# Designing a nanobody against translation initiation factor IF-1

The target is bacterial translation initiation factor IF-1.

Target sequence: MSKEELIEMRGKVDEVLPDSRYRVTLENGHQLVAYTGGKMRRHNIRVIAGDAVSLELSPYDLTKGRITFRHIAGRPPISPRR

Starting nanobody, numbered sequentially along the chain: QVQLQESGGGLVQAGGSLRLSCAASGNSINFLFMGWYRQAPGKEREFVASISINFRELYADSVKGRFTISRDNAKNTVYLQMNSLKPEDTAVYYCAVDVGKTSGTSGAAMYWGQGTQVTVSS

Co-folded model of the target and the binder:
């Protein structure tokens, strides 16, 4: 796999689409249809409208992307307390 | 590492036209997205138009049908043809480019010009 063939970008999910697809607006304003990667599905990571995400795109098709990470607004871990 | 040179701003009467240009330089940089943002006094910077290296165009609703974005990949130059200008188009227009090498820090992947003033008189 060549690293120069993949671009990492960030965006925000606008809409959840059928078949585990998502309409995403990139930070630069361009929209694309994205899908979740295998790691995210394997770990049951849900993506909903409003989520900030990281994506991988091919420079040969900037209209499609693979969501690789969901960014969660800074929520502290739940600490056990007595 | 990326240099942006904007030109074409000025004063124009309502209904008139202007053409903005922005030349980007950087020998080994892929300018995957090039575009324009604007900021009127007292307002937040807003998106105007963007064009991908594959010539996909994107416009803010407020400028659709009046503005046309284009690019020349041989010159790494983006253009904004602004027709049917209105007083509400008055703003500083900023060129922006997005390069695709940065993983994890989108701020390092986006570069901004100094801005060019567009003033539309009624």
């Amino acid at each position: 796999m060549s690293k120069e063939e993949l671009i990492e970008m960030r965006g925000k999910v606008d809409e959840v689409l059928p078949d585990s697809r998502y309409r995403v607006t990139l930070e630069n304003g361009h929209q694309l249809v994205a899908y979740t990667g295998g790691k995210m599905r394997r770990h049951n990571i849900r993506v909903i409208a409003g989520d900030a995400v990281s994506l991988e795109l091919s420079p040969y098709d900037l209209t499609k992307g693979r969501i690789t990470f969901r960014h969660i607004a800074g929520r502290p871990p739940i600490s056990p307390r007595r | 590492q990326v240099q942006l040179q904007e030109s074409g701003g000025g004063l124009v009467q309502a209904g008139g036209s202007l053409r903005l240009s922005c030349a980007a330089s950087g020998n080994s940089i892929n300018f995957l997205f090039m575009g324009w943002y604007r900021q009127a006094p007292g307002k937040e910077r807003e998106f105007v138009a963007s064009i991908s290296i594959n010539f996909r165009e994107l416009y803010a609703d407020s400028v659709k049908g009046r503005f046309t974005i284009s690019r020349d990949n041989a010159k790494n130059t983006v253009y904004l043809q602004m027709n049917s200008l209105k007083p509400e188009d008055t703003a500083v227009y900023y060129c922006a480019v997005d390069v695709g090498k940065t993983s994890g820090t989108s701020g390092a992947a986006m570069y901004w010009g100094q801005g060019t003033q567009v003033t539309v008189s009624s």

Every structure and effect described here comes from computer prediction rather than measurement.

## The binder's CDR2 and CDR3 loops

Is predicted binding lower or higher after S to N at position 50 in CDR2, with D to G at 98 and G to L at 104 in CDR3? Lower. Neither the starting nanobody nor this variant settles into a reliable pose, so there are no contacts to explain the drop. The starting sequence remains the working design.

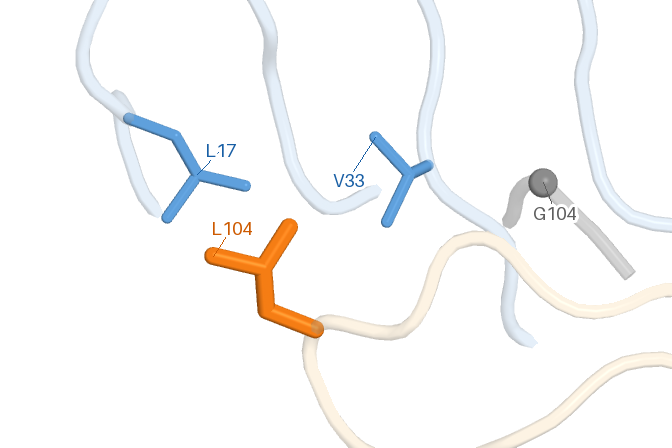
G to L at position 104 near target L17 and V33, with the old side chain gray, the new one orange and target residues blue. These views use one predicted model apiece and draw its polar contacts as dashes; only those that persist from model to model count as bonds in the text.

Would the binder be expected to hold on more firmly with I to W at position 53, L to H at 58 and S to H at 103? No, less firmly. The placement is still uncertain, and the two CDR2 mutations cannot be judged apart from the one in CDR3. All three are dropped.

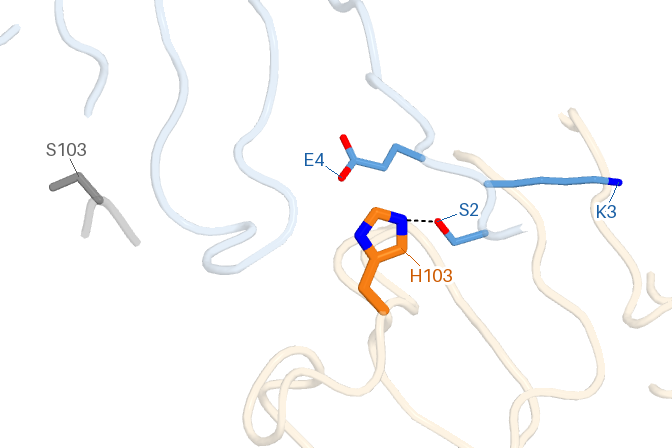
S to H at position 103, with target S2, K3 and E4.

Is predicted binding enhanced by R to D at position 56 in CDR2? Yes, and D56 joins the working design. A credible pose now appears, with the aspartate just grazing the target's H30. So faint a contact hardly explains the gain, though removing a long, positively charged side chain may let the loop approach.

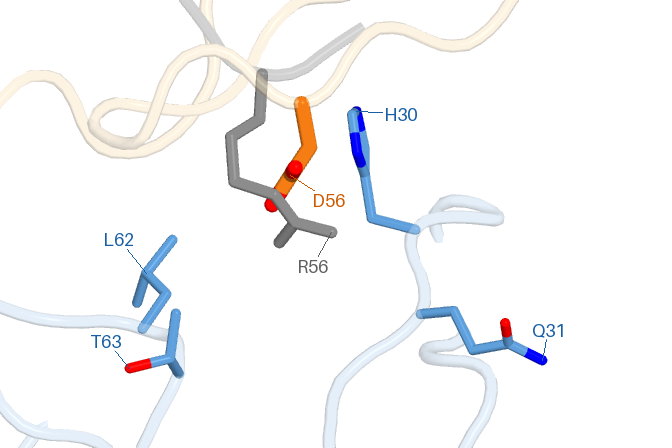
R to D at position 56, with target H30, Q31, L62 and T63.

## Around the target's H30

Is F to R at position 33 in CDR1 predicted to favour binding? No, it is strongly unfavourable. The binder's F33 rests against target M9, L26, H30 and L62, and with arginine the pose becomes unreliable. This largely hydrophobic patch probably offers little to offset burying a charge, and F33 stays.

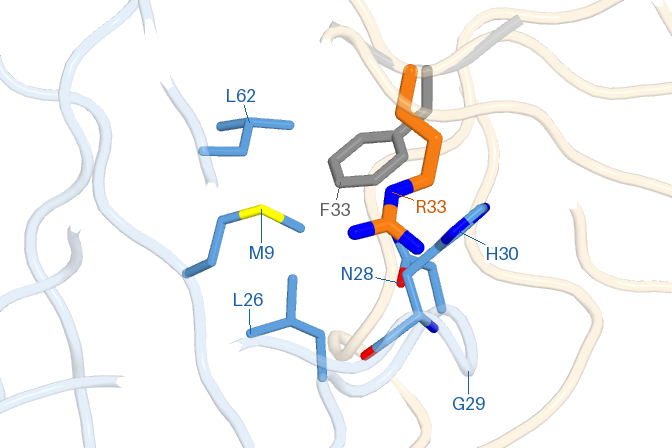
F to R at position 33, overlaid near target M9, L26, H30 and L62.

What do L to Q at position 58, D to T at 98 and S to G at 106 do to predicted affinity? They raise it, and all three are kept. In CDR2, L58 lay against target G29 and H30, whereas Q58 sits against H30 and Q31 and hydrogen bonds to H30 and the Q31 backbone. In CDR3, D98 only brushed target M9 and N28, while T98 hydrogen bonds to N28. G106 lightly touches target E8, where serine had no lasting contact.

The pose also shifts. The binder's framework Y37 gains a hydrogen bond to the N28 backbone, framework F47 meets G29, and S52 meets L62. Binder N30 and L32 leave target P59, and N54 loses its hydrogen bond to the L62 backbone. The new polar contacts plausibly help, but no single mutation can take the credit.

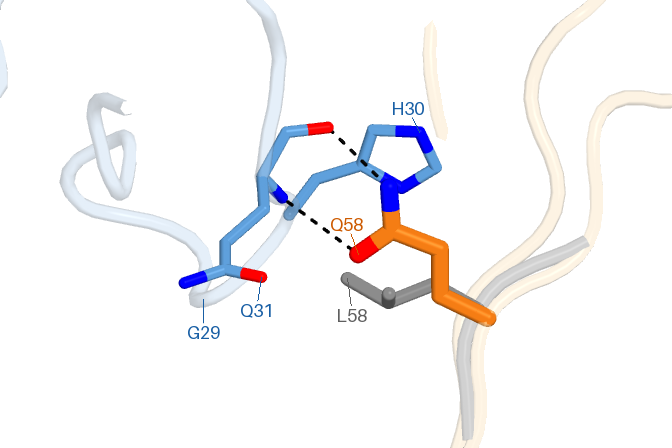
L to Q at position 58, with target G29, H30 and Q31.

Is modelled binding lower or higher after F to W at position 33? Much lower. The phenylalanine's contacts with target M9, L26, H30 and L62 give way to an uncertain placement. Tryptophan is also aromatic, but its double ring may be too large here, and it is set aside.

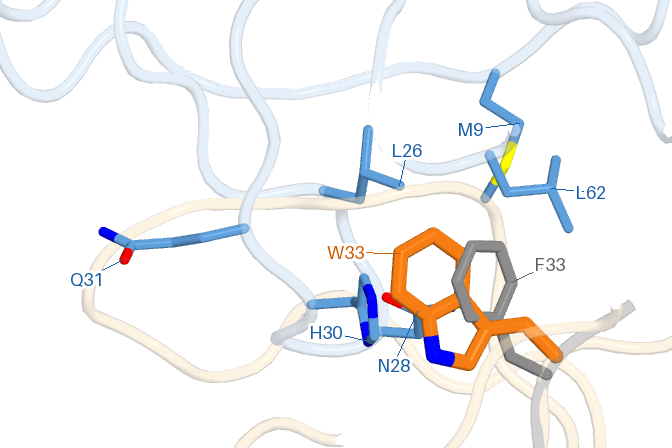
F to W at position 33, overlaid near target M9, L26, H30 and L62.

Would V in place of F at position 33 give a firmer predicted hold? No, a far weaker one, again without a dependable pose. Valine is hydrophobic but short, and probably cannot span the patch from target M9 to L62. The working design keeps F33.

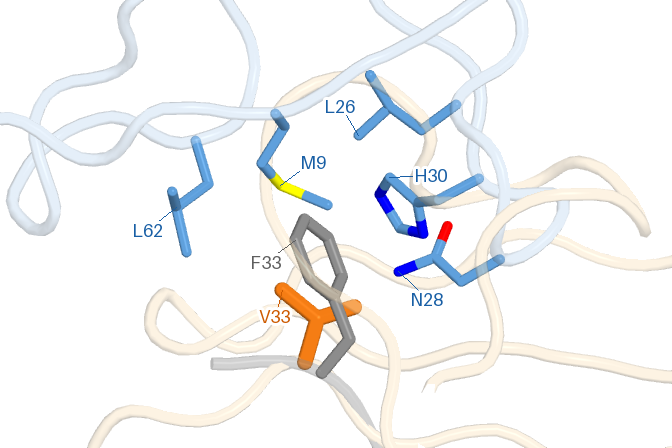
F to V at position 33, overlaid near target M9, L26, H30 and L62.

Is computed binding enhanced by S to E at position 50, D to T at 56 and G to D at 100? No, it is greatly diminished, and none is kept. Beforehand, the binder's S50 hydrogen bonds to target H30, D56 leans on T63 and G100 skims I7. The variant has no trustworthy pose, and this step alone cannot say which mutation is responsible.

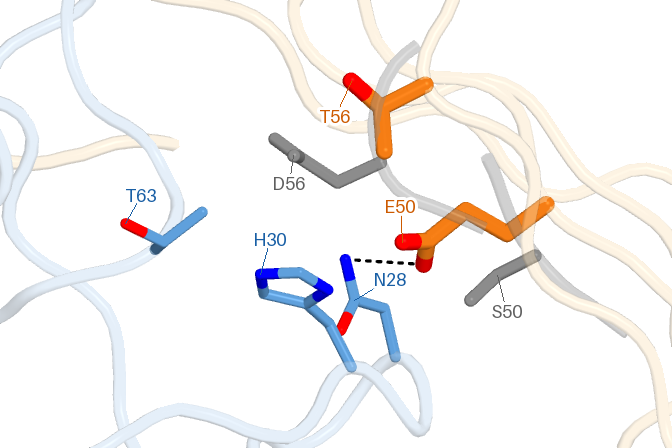
S to E at position 50 and D to T at 56, with target N28, H30 and T63.

## From the target's E8 strand to its P59 loop

Is G to Y at position 107 in CDR3 a favourable change for predicted binding? Yes, and it is carried forward. Glycine scarcely reaches target E8, whereas tyrosine lies across E8, M9, R10 and S54 and hydrogen bonds to S54. A broad ring with a polar tip seems well suited to covering these strands.

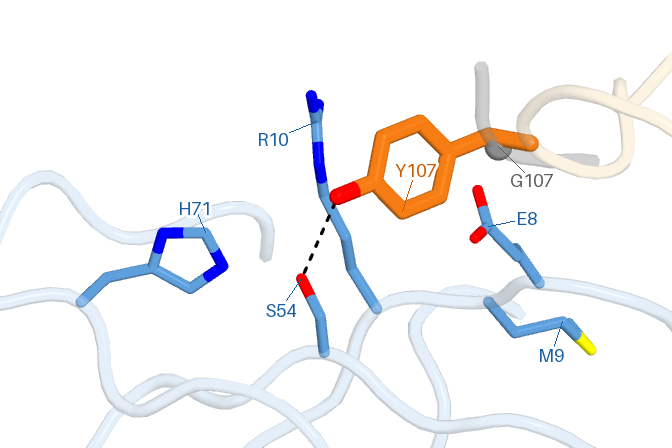
G to Y at position 107, with target E8, M9, R10, S54 and H71.

What does N to F at position 54 in CDR2 do to expected affinity? It lowers it, so N54 stays. Asparagine hydrogen bonds to the backbone of target P59. Phenylalanine instead presses against P59, Y60 and L62, and the binder's D56 loses touch with T63. The added hydrophobic contact apparently fails to repay those losses.

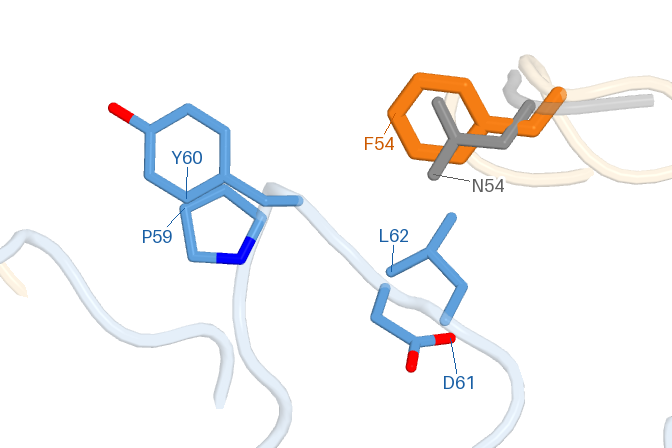
N to F at position 54, with target P59, Y60, D61 and L62.

Is predicted binding lower or higher after F to L at position 33? Far lower, and leucine is discarded. F33 now nestles against target L26, H30 and L62, and even this conservative swap leaves no reliable pose. With R, W and V also faring badly, the site seems to need the size and flat shape of phenylalanine.

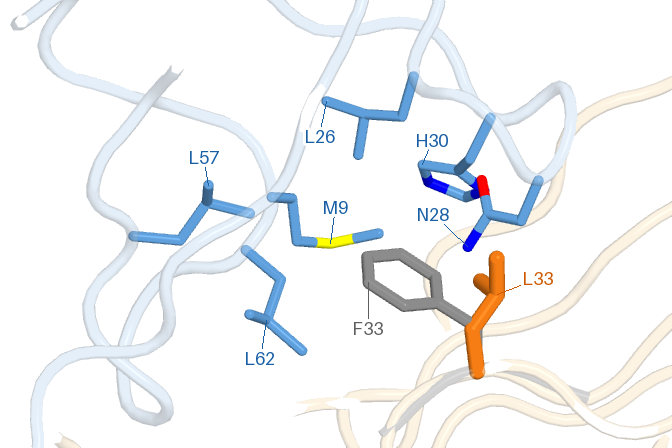
F to L at position 33, overlaid near target L26, H30 and L62.

Would the modelled grip be firmer with G to A at position 106 in CDR3? No, it would be much weaker, so G106 remains. Glycine only grazes target E8, while alanine forms a backbone-to-backbone hydrogen bond with it. These contacts do not explain the loss, but the present loop shape may depend on glycine's flexibility.

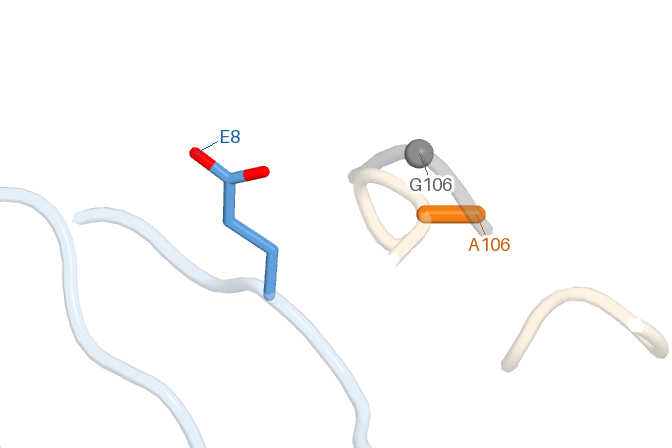
G to A at position 106, with target E8.

Is predicted binding enhanced by F to V at position 33, S to A at 103 and G to I at 106? No, it falls sharply, and all three are dropped. In the working design, F33 contacts target L26, H30 and L62, S103 has no stable partner, and G106 brushes E8. The variant cannot be placed reliably. V33 already did this alone in an earlier step, so little is learned about the other two.

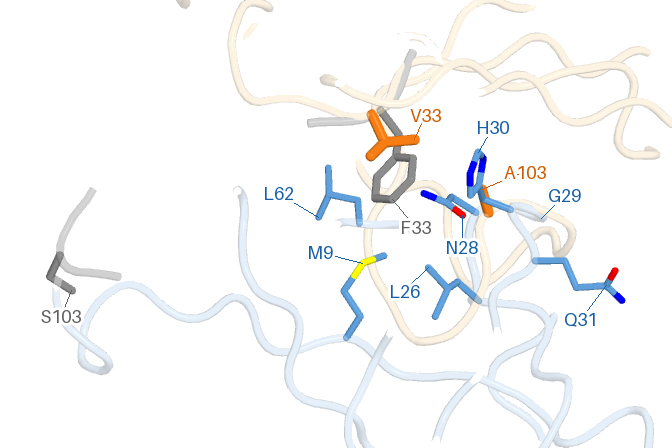
F to V at position 33 and S to A at 103, in an overlay with target M9, L26, H30 and L62.

## Near the target's N28, H30 and E8

Is T to R at position 98 in CDR3 expected to favour binding? No, it is highly unfavourable and is not kept. Threonine sits against target M9 and hydrogen bonds to N28, while arginine yields no convincing pose. A long, charged side chain probably does not fit where a compact, neutral one serves.

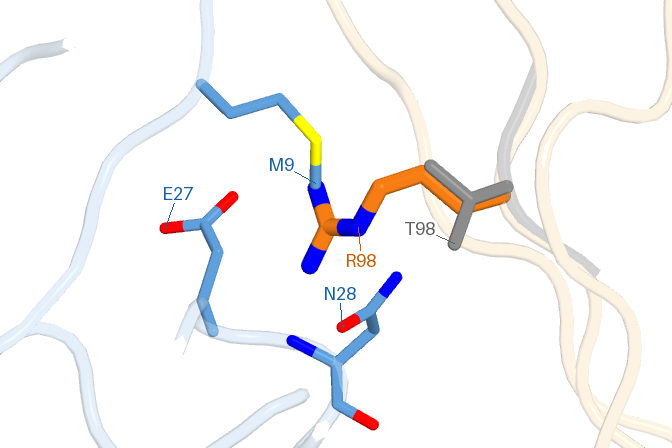
T to R at position 98, overlaid near target M9, E27 and N28.

What does S to E at position 50, on its own, do to predicted affinity? It lowers it greatly, and S50 stays. The serine's hydrogen bond to target H30 disappears along with any dependable pose. This mutation could therefore account for the earlier loss with T56 and D100, although it does not clear those two.

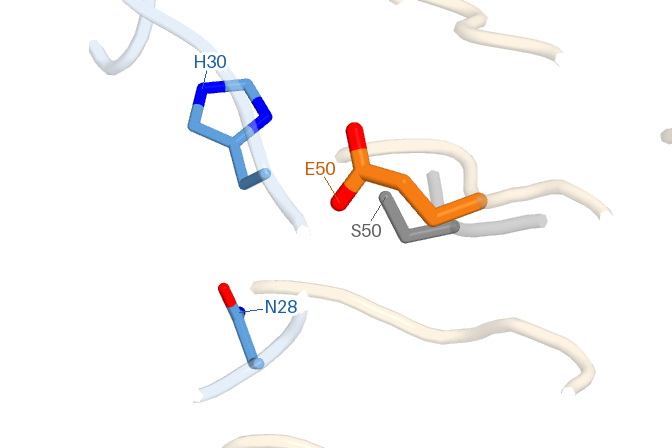
S to E at position 50, with target N28 and H30.

Is computed binding lower or higher after Y to D at position 107? Lower, so the tyrosine is retained. Aspartate gives up the contacts with target E8, M9, R10 and S54, including the hydrogen bond, and brings a negative charge close to E8. Lost coverage and repulsion probably both contribute.

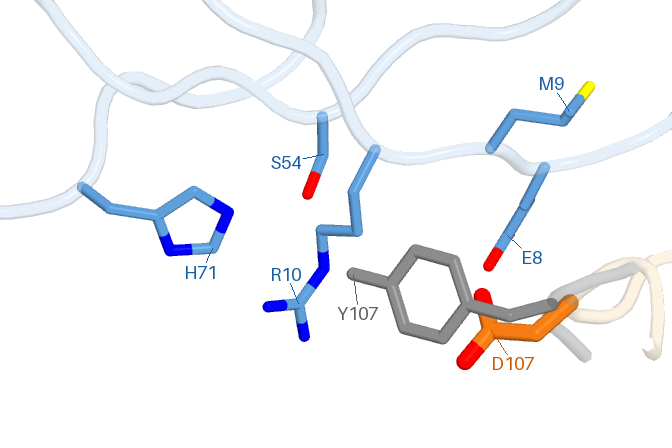
Y to D at position 107, with target E8, M9, R10, S54 and H71.

Would S to K at position 50 make the predicted hold firmer? No, far less firm, and lysine is left out. Again the hydrogen bond to target H30 is replaced by an uncertain placement. Since both charge signs do badly, the likely problem is excess length or burying any charge here.

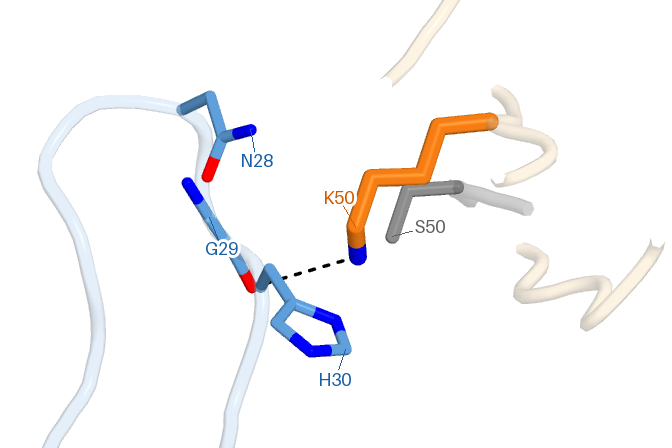
S to K at position 50, with target N28, G29 and H30.

## CDR3 and the target's N-terminal segment

Is modelled binding enhanced by T to P at position 102? Yes, and P102 enters the working design. Threonine makes no persistent contact, and proline only skims target E4 and L6. The neighbouring binder residue S103, however, now rests on L6 and forms a backbone-to-backbone hydrogen bond with it. Proline's rigidity may hold the loop in a shape that allows this pairing.

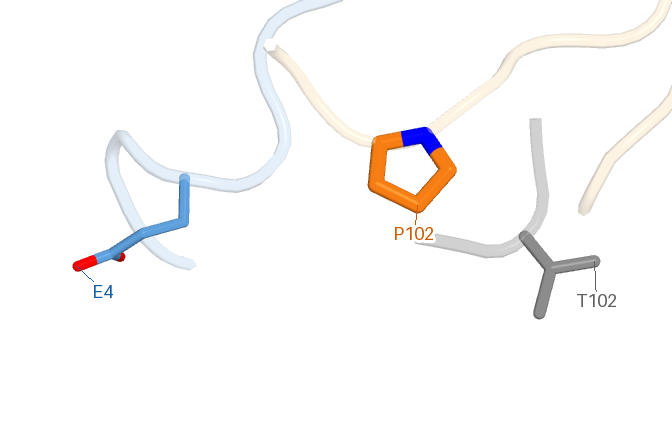
T to P at position 102, overlaid near target E4.

Is G to A at position 100 favourable for predicted binding? It is about neutral, and the working design keeps glycine. Both residues just brush target I7. The backbone hydrogen bond between binder S103 and target L6 is lost, which suggests that this bond alone does not explain the proline's benefit.

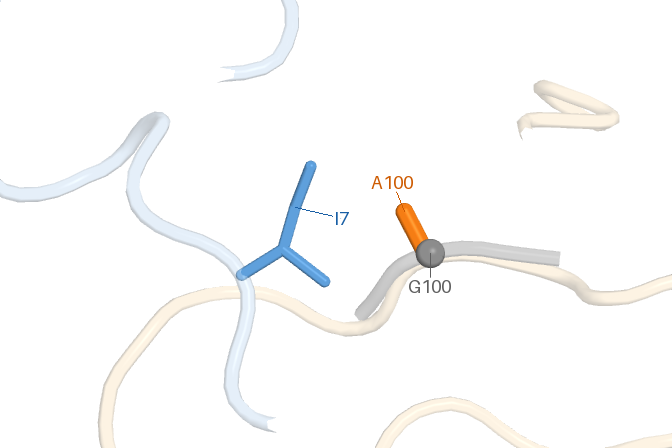
G to A at position 100, with target I7.

## The whole interface

The best design overall carries D56, Q58, T98, P102, G106 and Y107. It is predicted to bind far better than the start, with a confidently modelled interface.

Final sequence: QVQLQESGGGLVQAGGSLRLSCAASGNSINFLFMGWYRQAPGKEREFVASISINFDEQYADSVKGRFTISRDNAKNTVYLQMNSLKPEDTAVYYCAVTVGKPSGTGYAAMYWGQGTQVTVSS

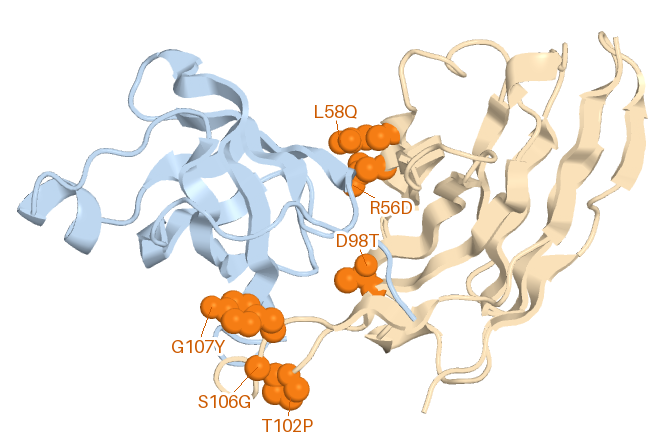
The final complex, with the target pale blue, the binder pale orange and side chains that differ from the start as orange spheres.

The predictions favour phenylalanine at binder position 33, against target M9, L26, H30 and L62. Around it they favour neutral hydrogen-bonding side chains: a small S50 for target H30, a compact T98 for N28, and N54 for the P59 backbone. Q58 bonds to H30 and Q31, though it was never tested alone, and aspartate is preferred to arginine at 56, beside target T63. Binder L32, Y37, F47, S52 and M110 add contacts that were not probed by mutation.

Along the target's L6 to R10 stretch, the predictions favour a CDR3 with rigid P102, flexible G106 and aromatic Y107, with the backbones of S103 and A108 pairing with target L6 and E8. They argue against R, W, V or L at binder position 33, long charged residues at 50 or 98, phenylalanine at 54, even the small alanine side chain at 106, and a negative charge at 107 beside the target's E8.